# Editing a nanobody against PurS

The starting design is a 124-residue nanobody aimed at PurS, a subunit of phosphoribosylformylglycinamidine synthase from the Terrabacteria group. All structures and binding effects here are computed predictions, and none has been measured.

Target sequence: MYYKATIRVTLRPSVLDPAGVAVRSGLQQLGYTGVSNVRIGKYIELELEATDDAEARRQIDRLCDQMLANPVIEVYKFEIAALEAAAR

Starting nanobody: EVQLVESGGGLVQPGGSLRLSCAASGRTDGILSMGWYRQAPGKGRELVAGIKSTGRITGYADSVKGRFTISRDNAKNTLYLQMNSLRPEDTAVYYCAFREFGGRGLGPEEFEYWGQGTLVTVSS

A model of the two together, with the target as the first chain:
């Protein structure tokens, strides 16, 4: 069975985000002075084969912990959808 | 949307054992990490033990290693803490906590859902 995963990776709230700081400064120069706490992350889409939803979630959790995120300084959240239902 | 209810607390003599349970209800399919925390009088909440939804144990506090065991029942959405060789310093309110985010941070601020707590008193 095939799955599409959508994955969001962001820095932990306690970790400084220099890109977010730079974007906030730029927004202030454009007059958006009410904007605060800009955070920049990664959005990842992938497809994988798994026997069922539980196996798909286990594989994606491993991929995130081992490769897609640095789990010491980042957090991740993901959603899955069965492609067999969508593709057919 | 996730509701957590702890049970199994009580009064026990030093050296005794207790088993805590945390029953989860609601939408639990997105939960990636779970843990037990405790709060002694006048102190902040501290990690006791953590486990991922896959069953992988993420860690124990040094003060409980070898005495406490975290586990879960996949079929019942229940988290357990087996506490053996209890000491007076283990006296605290014990909380279970769940979250939908992965990552290795285990501070209490990293968790979204909390139970109301169950009191454990270890006294001679």

Residues are numbered sequentially along each chain, without an antibody numbering scheme.

The nanobody's CDR3 loop lies along a target strand, where G102 pairs backbone to backbone with the target's Y76. Beside it, F101 rests on the target's V75 and K77, while L32 of CDR1 meets Y76 and F78. In CDR2, T54 leans on the target's helical R58, and K52 hydrogen-bonds to Y76. Salt bridges join the binder's K52, E100, R104 and E110 to the target's D61, K77, D65 and R12, respectively. R104 also lies against the target's P71 and hydrogen-bonds to its backbone.

Each mutant is made from, and compared with, the best design so far.

1. What does D29T+G103R do? The mutant ranks worse and has no reliable pose. In the starting design, D29 of CDR1 grazes the target's R57, and G103 of CDR3 skims P71, E74 and Y76. Arginine may be too large for that spot, but the lost charge at 29 could also matter.

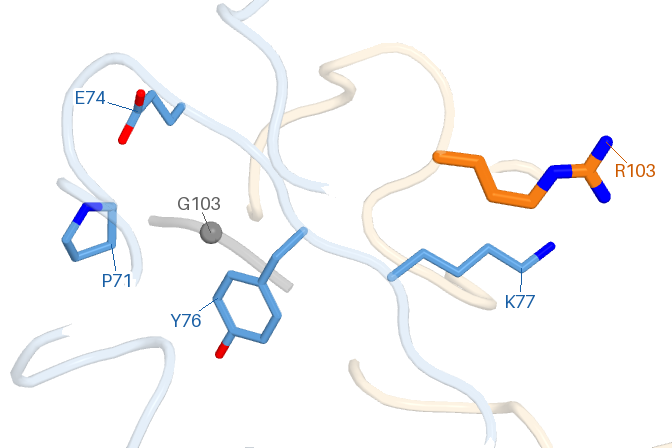
G103R laid onto the earlier pose near target P71, E74, Y76 and K77, with the old side chain gray, the new one orange and target residues blue. Throughout, dashed lines are the polar contacts of just the one model drawn; the text follows the consensus of the predictions, so the two can differ.

2. How does L32F fare in CDR1? It ranks about the same and is not kept. Leucine touches the target's Y76 and F78, whereas phenylalanine holds only F78, and the binder's R104 loses its backbone bond to P71. The larger ring seems to offer no advantage on this aromatic patch.

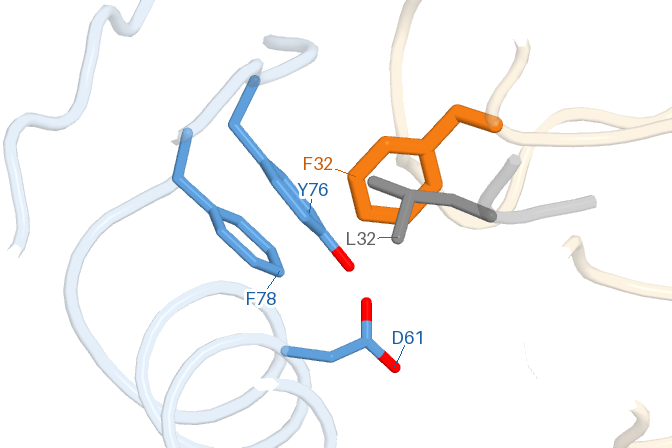
L32F with target D61, Y76 and F78.

3. What about E100D+G102I in CDR3? The modelled interface improves, and both edits carry forward. The shorter D100 keeps the salt bridge to the target's K77, though it no longer packs there. I102 retains the backbone bond to Y76 and adds a hydrophobic side chain against Y76 and F78. Elsewhere, the binder's L32 trades Y76 for K77, K52 and T54 gain packing on the helix, and K52 and R104 lose hydrogen bonds. Covering the aromatic rings is a plausible benefit, but neither edit is tested alone.

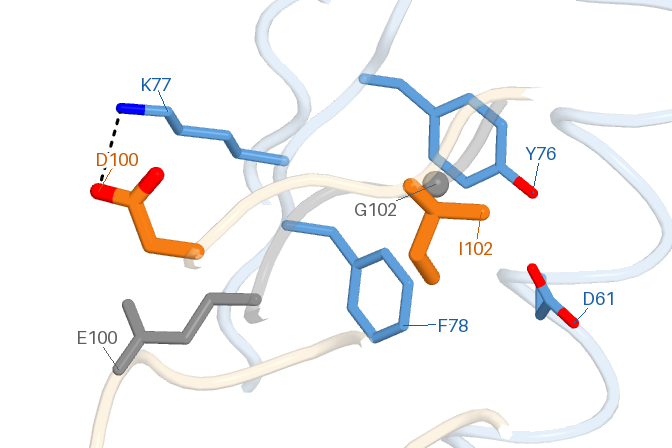
G102I and E100D with target D61, Y76, K77 and F78.

4. Where does T54S+I102G land? Level with the best design so far, which stays. S54 keeps the target's R58 but lets go of R57. Glycine at 102 gives up the aromatic packing while preserving the backbone bond, and the hydrogen bonds from the binder's K52 and R104 return. These may compensate, which cautions against crediting isoleucine alone for mutant 3.

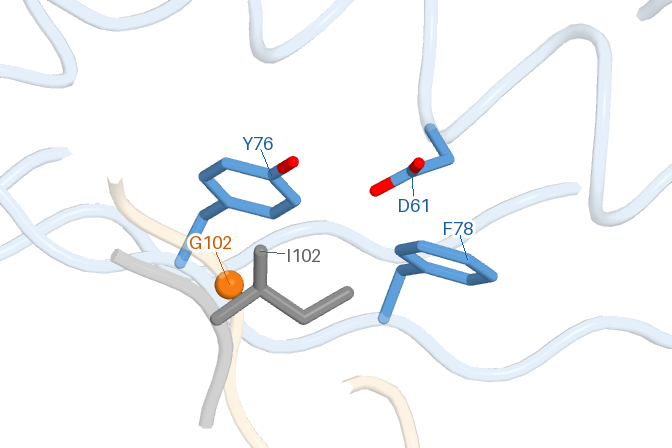
I102G with target D61, Y76 and F78.

5. What happens with K52I+T54S in CDR2? The ranking hardly moves, and neither edit is kept. I52 still touches the target's D61 but cannot form a salt bridge, and S54 again loses R57. The binder's R56 now pairs with D61, perhaps standing in for the missing lysine.

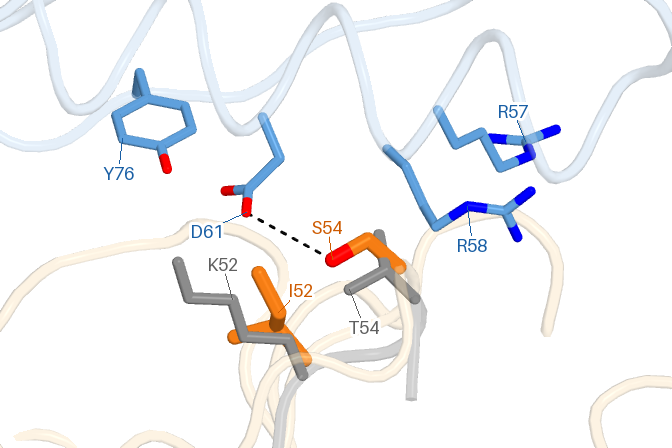
T54S and K52I with target R57, R58, D61 and Y76.

6. What does G107P do to CDR3? The modelled interface deteriorates sharply, leaving no dependable pose. G107 has no steady contact with the target, so lost contacts cannot explain this. Proline restricts the backbone, possibly in a way that this version of the loop cannot accommodate.

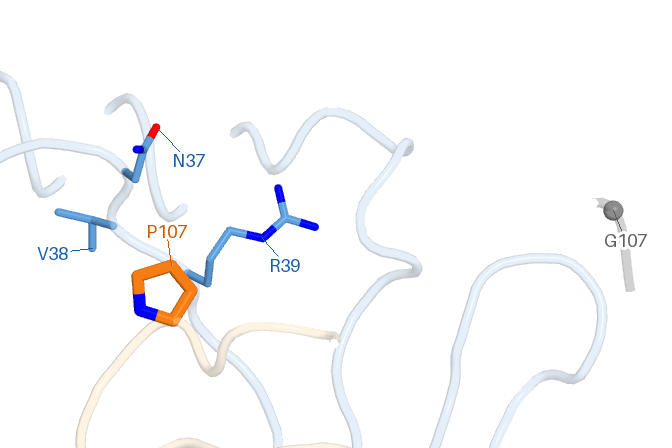
G107P laid onto the earlier pose, with target N37, V38 and R39.

7. How does R56F+G103L compare? It ranks far worse, with no trustworthy placement on the target. Beforehand, the binder's R56 only brushes the target's R62, and G103 brushes E74 and V75. Either edit could be responsible, although this is another setback involving a side chain at 103.

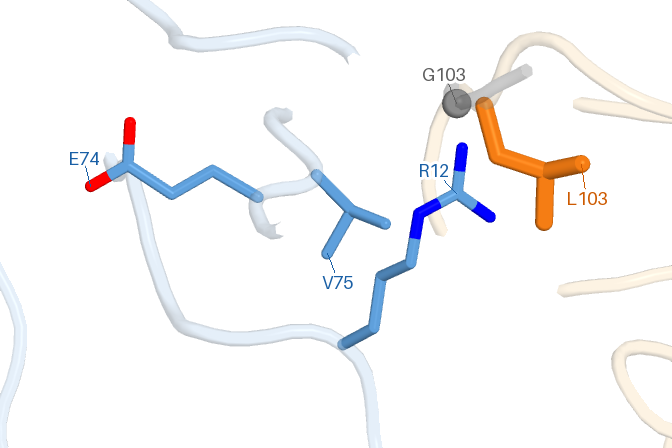
G103L with target R12, E74 and V75.

8. What comes of G105F+L106W in CDR3? This mutant ranks better and becomes the best design so far. Where glycine scarcely reaches the target's R12, F105 lies against both R12 and V72. A flat ring suits arginine's planar end and valine's nonpolar surface. Position 106 has no steady contact before or after, so F105 is the likelier contributor, though an indirect effect of W106 remains possible.

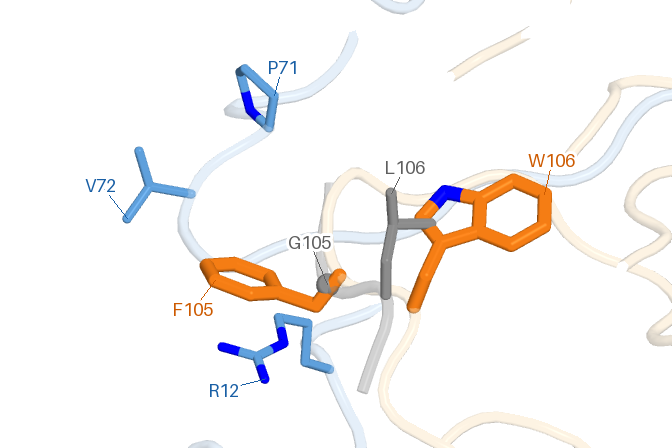
G105F and L106W with target R12, P71 and V72.

9. What is the effect of F101N+G103A? The ranking falls steeply, and no convincing pose emerges. Polar asparagine replaces the ring resting on the target's V75, while alanine adds a methyl group where G103 just touches that same valine. The two effects cannot be separated here.

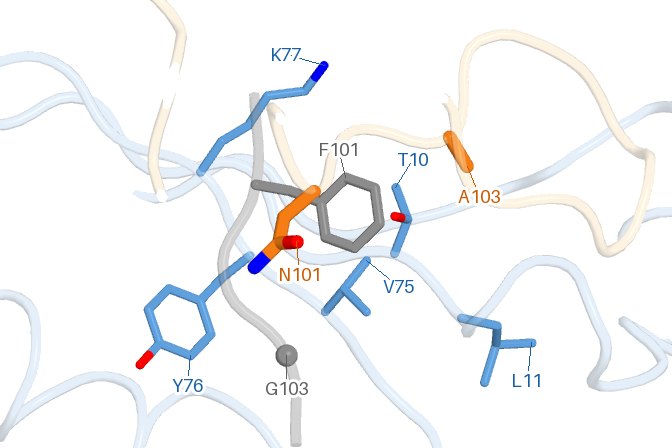
F101N and G103A laid onto the earlier pose, with target T10, L11, V75, Y76 and K77.

10. And T54N+I102V? The modelled interface deteriorates. N54 loses the target's R57 but gains a hydrogen bond to D61, and the shorter V102 keeps Y76 without reaching F78. The binder's F101 picks up K77. Reduced packing may contribute, but mutant 4 loses similar contacts at no evident cost, so the explanation is incomplete.

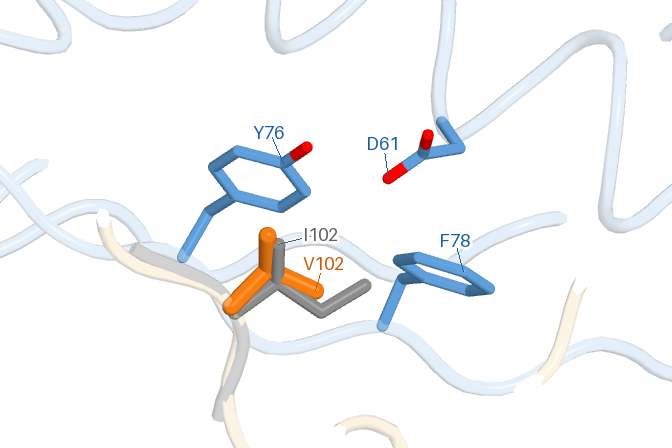
I102V with target D61, Y76 and F78.

11. How does K52R+F101L turn out? It ranks far worse, despite some attractive contacts. R52 bridges the target's D61 and D65 and hydrogen-bonds to Y76, while L101 touches K77 as well as V75. The pose shifts, however: the binder's W106 meets P13 and V75, while F105 leaves R12 and T54 leaves R58. That rearrangement may outweigh the local gains.

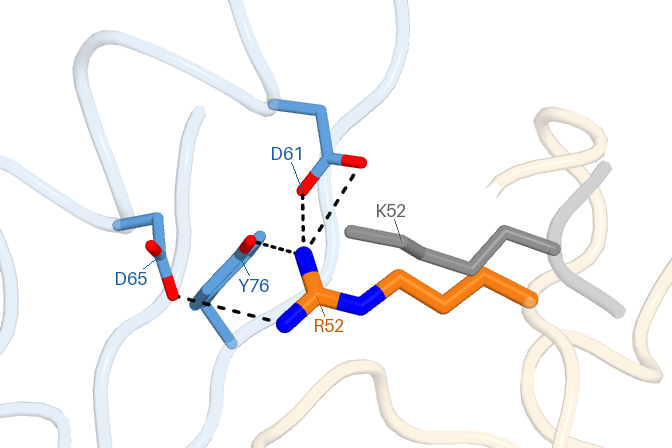
K52R with target D61, D65 and Y76.

12. What does F105I change? The mutant ranks worse. Isoleucine makes no steady contact where phenylalanine covers the target's R12 and V72. The pose also moves, with the binder's T54 losing R58 and K52 regaining its bond to Y76. This single edit suggests that hydrophobicity is not enough at 105, and that the ring's reach or flatness matters.

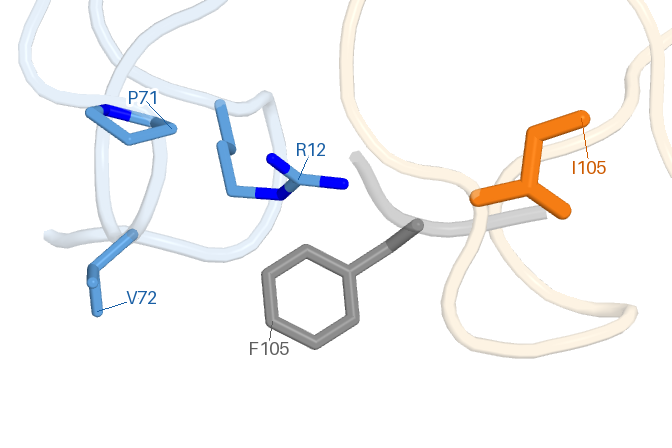
F105I with target R12, P71 and V72.

13. Where does I102L+R104T rank? About even, so the best design so far stands. L102 preserves the backbone bond and the packing on the target's Y76 and F78. T104 still lies against P71 and hydrogen-bonds to its backbone. The binder's K52 adds links to D65 and Y76, while T54 swaps R58 packing for a bond to D61. Both edited positions appear to have some latitude.

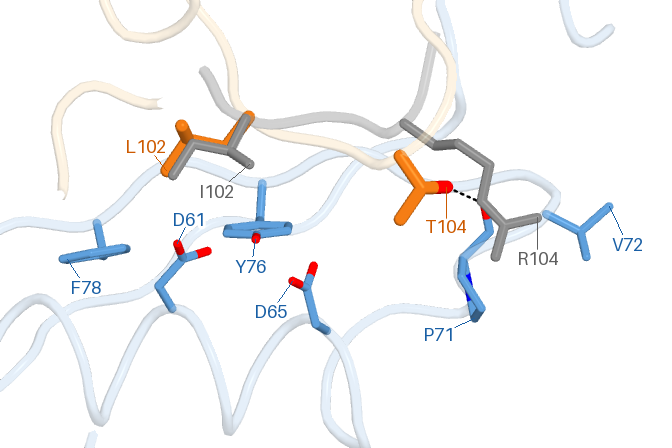
I102L and R104T with target D61, D65, P71, V72, Y76 and F78.

14. What does F101G do on its own? The modelled interface deteriorates severely, and the pose becomes uncertain. Glycine removes the ring that sits on the target's V75 and probably loosens the loop. Together with mutants 9 and 11, this points to F101 as an anchor.

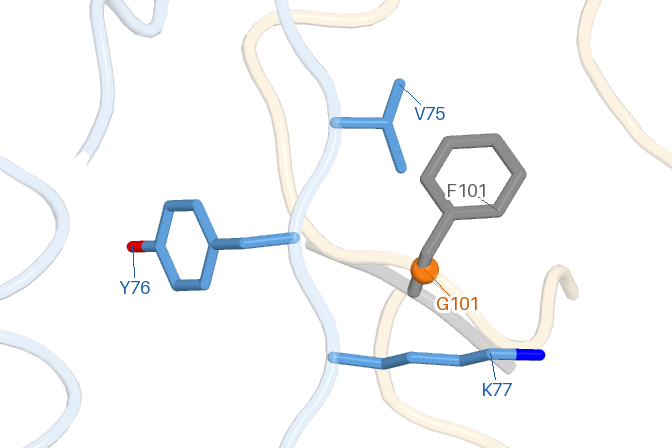
F101G with target V75, Y76 and K77.

15. What about G103L alone? It ranks far worse and yields no credible pose. G103 only grazes the target's V75, yet every mutant replacing it fares poorly. Glycine probably allows a close approach or a backbone shape that other residues cannot match.

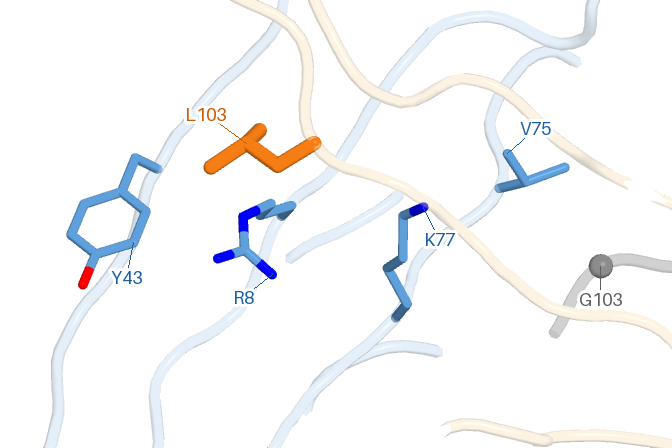
G103L laid onto the earlier pose, with target R8, Y43, V75 and K77.

16. How does G107P fare in the current loop? It ranks better and is kept. Unlike glycine, P107 lightly touches the target's R12, and the binder's E110 gains packing on R12 and P13. T54 loses R58, but the binder's R56 no longer sits near the like-charged R62. The only sequence difference from mutant 6 is G105F+L106W, so proline may be stabilizing a loop shape that those neighbours make available.

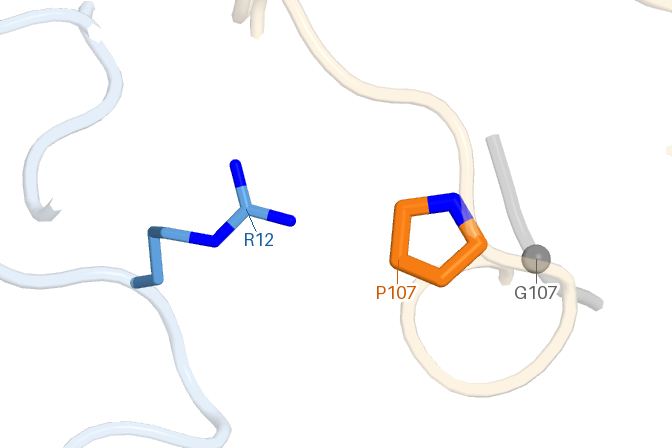
G107P with target R12.

The best design overall is mutant 16, carrying E100D+G102I+G105F+L106W+G107P. It ranks far better than the start, and its predicted interface is moderately confident.

Final nanobody: EVQLVESGGGLVQPGGSLRLSCAASGRTDGILSMGWYRQAPGKGRELVAGIKSTGRITGYADSVKGRFTISRDNAKNTLYLQMNSLRPEDTAVYYCAFRDFIGRFWPPEEFEYWGQGTLVTVSS

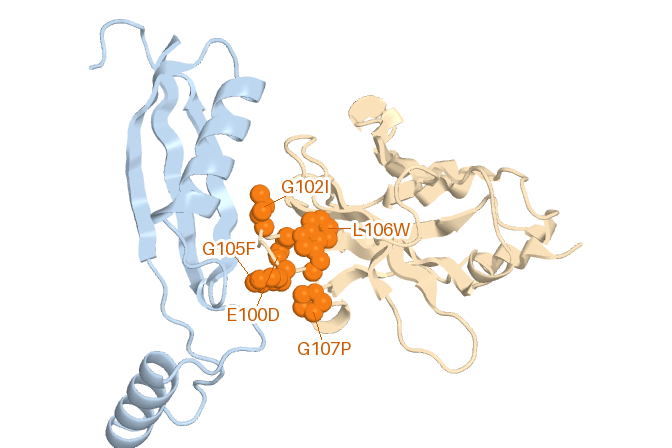
The final complex, with the target pale blue, the binder pale orange and side chains that differ from the start as orange spheres.

For this target, the predictions favor a CDR3 that bonds to the backbone of Y76 through position 102, where isoleucine or leucine also covers Y76 and F78. They favor phenylalanine at 101 against the target's P13, V75 and K77, glycine at 103, and another phenylalanine at 105 against R12. Around this core, acidic binder residues at 100 and 110 meet K77 and R12, while basic ones at 52 and 104 meet D61 and D65, although those two positions look more negotiable.

The changes to avoid, by these predictions, are removing the ring at 101 or 105 and adding a side chain at 103. Proline at 107 is favored only alongside F105 and W106, so it should be judged with its neighbours in place.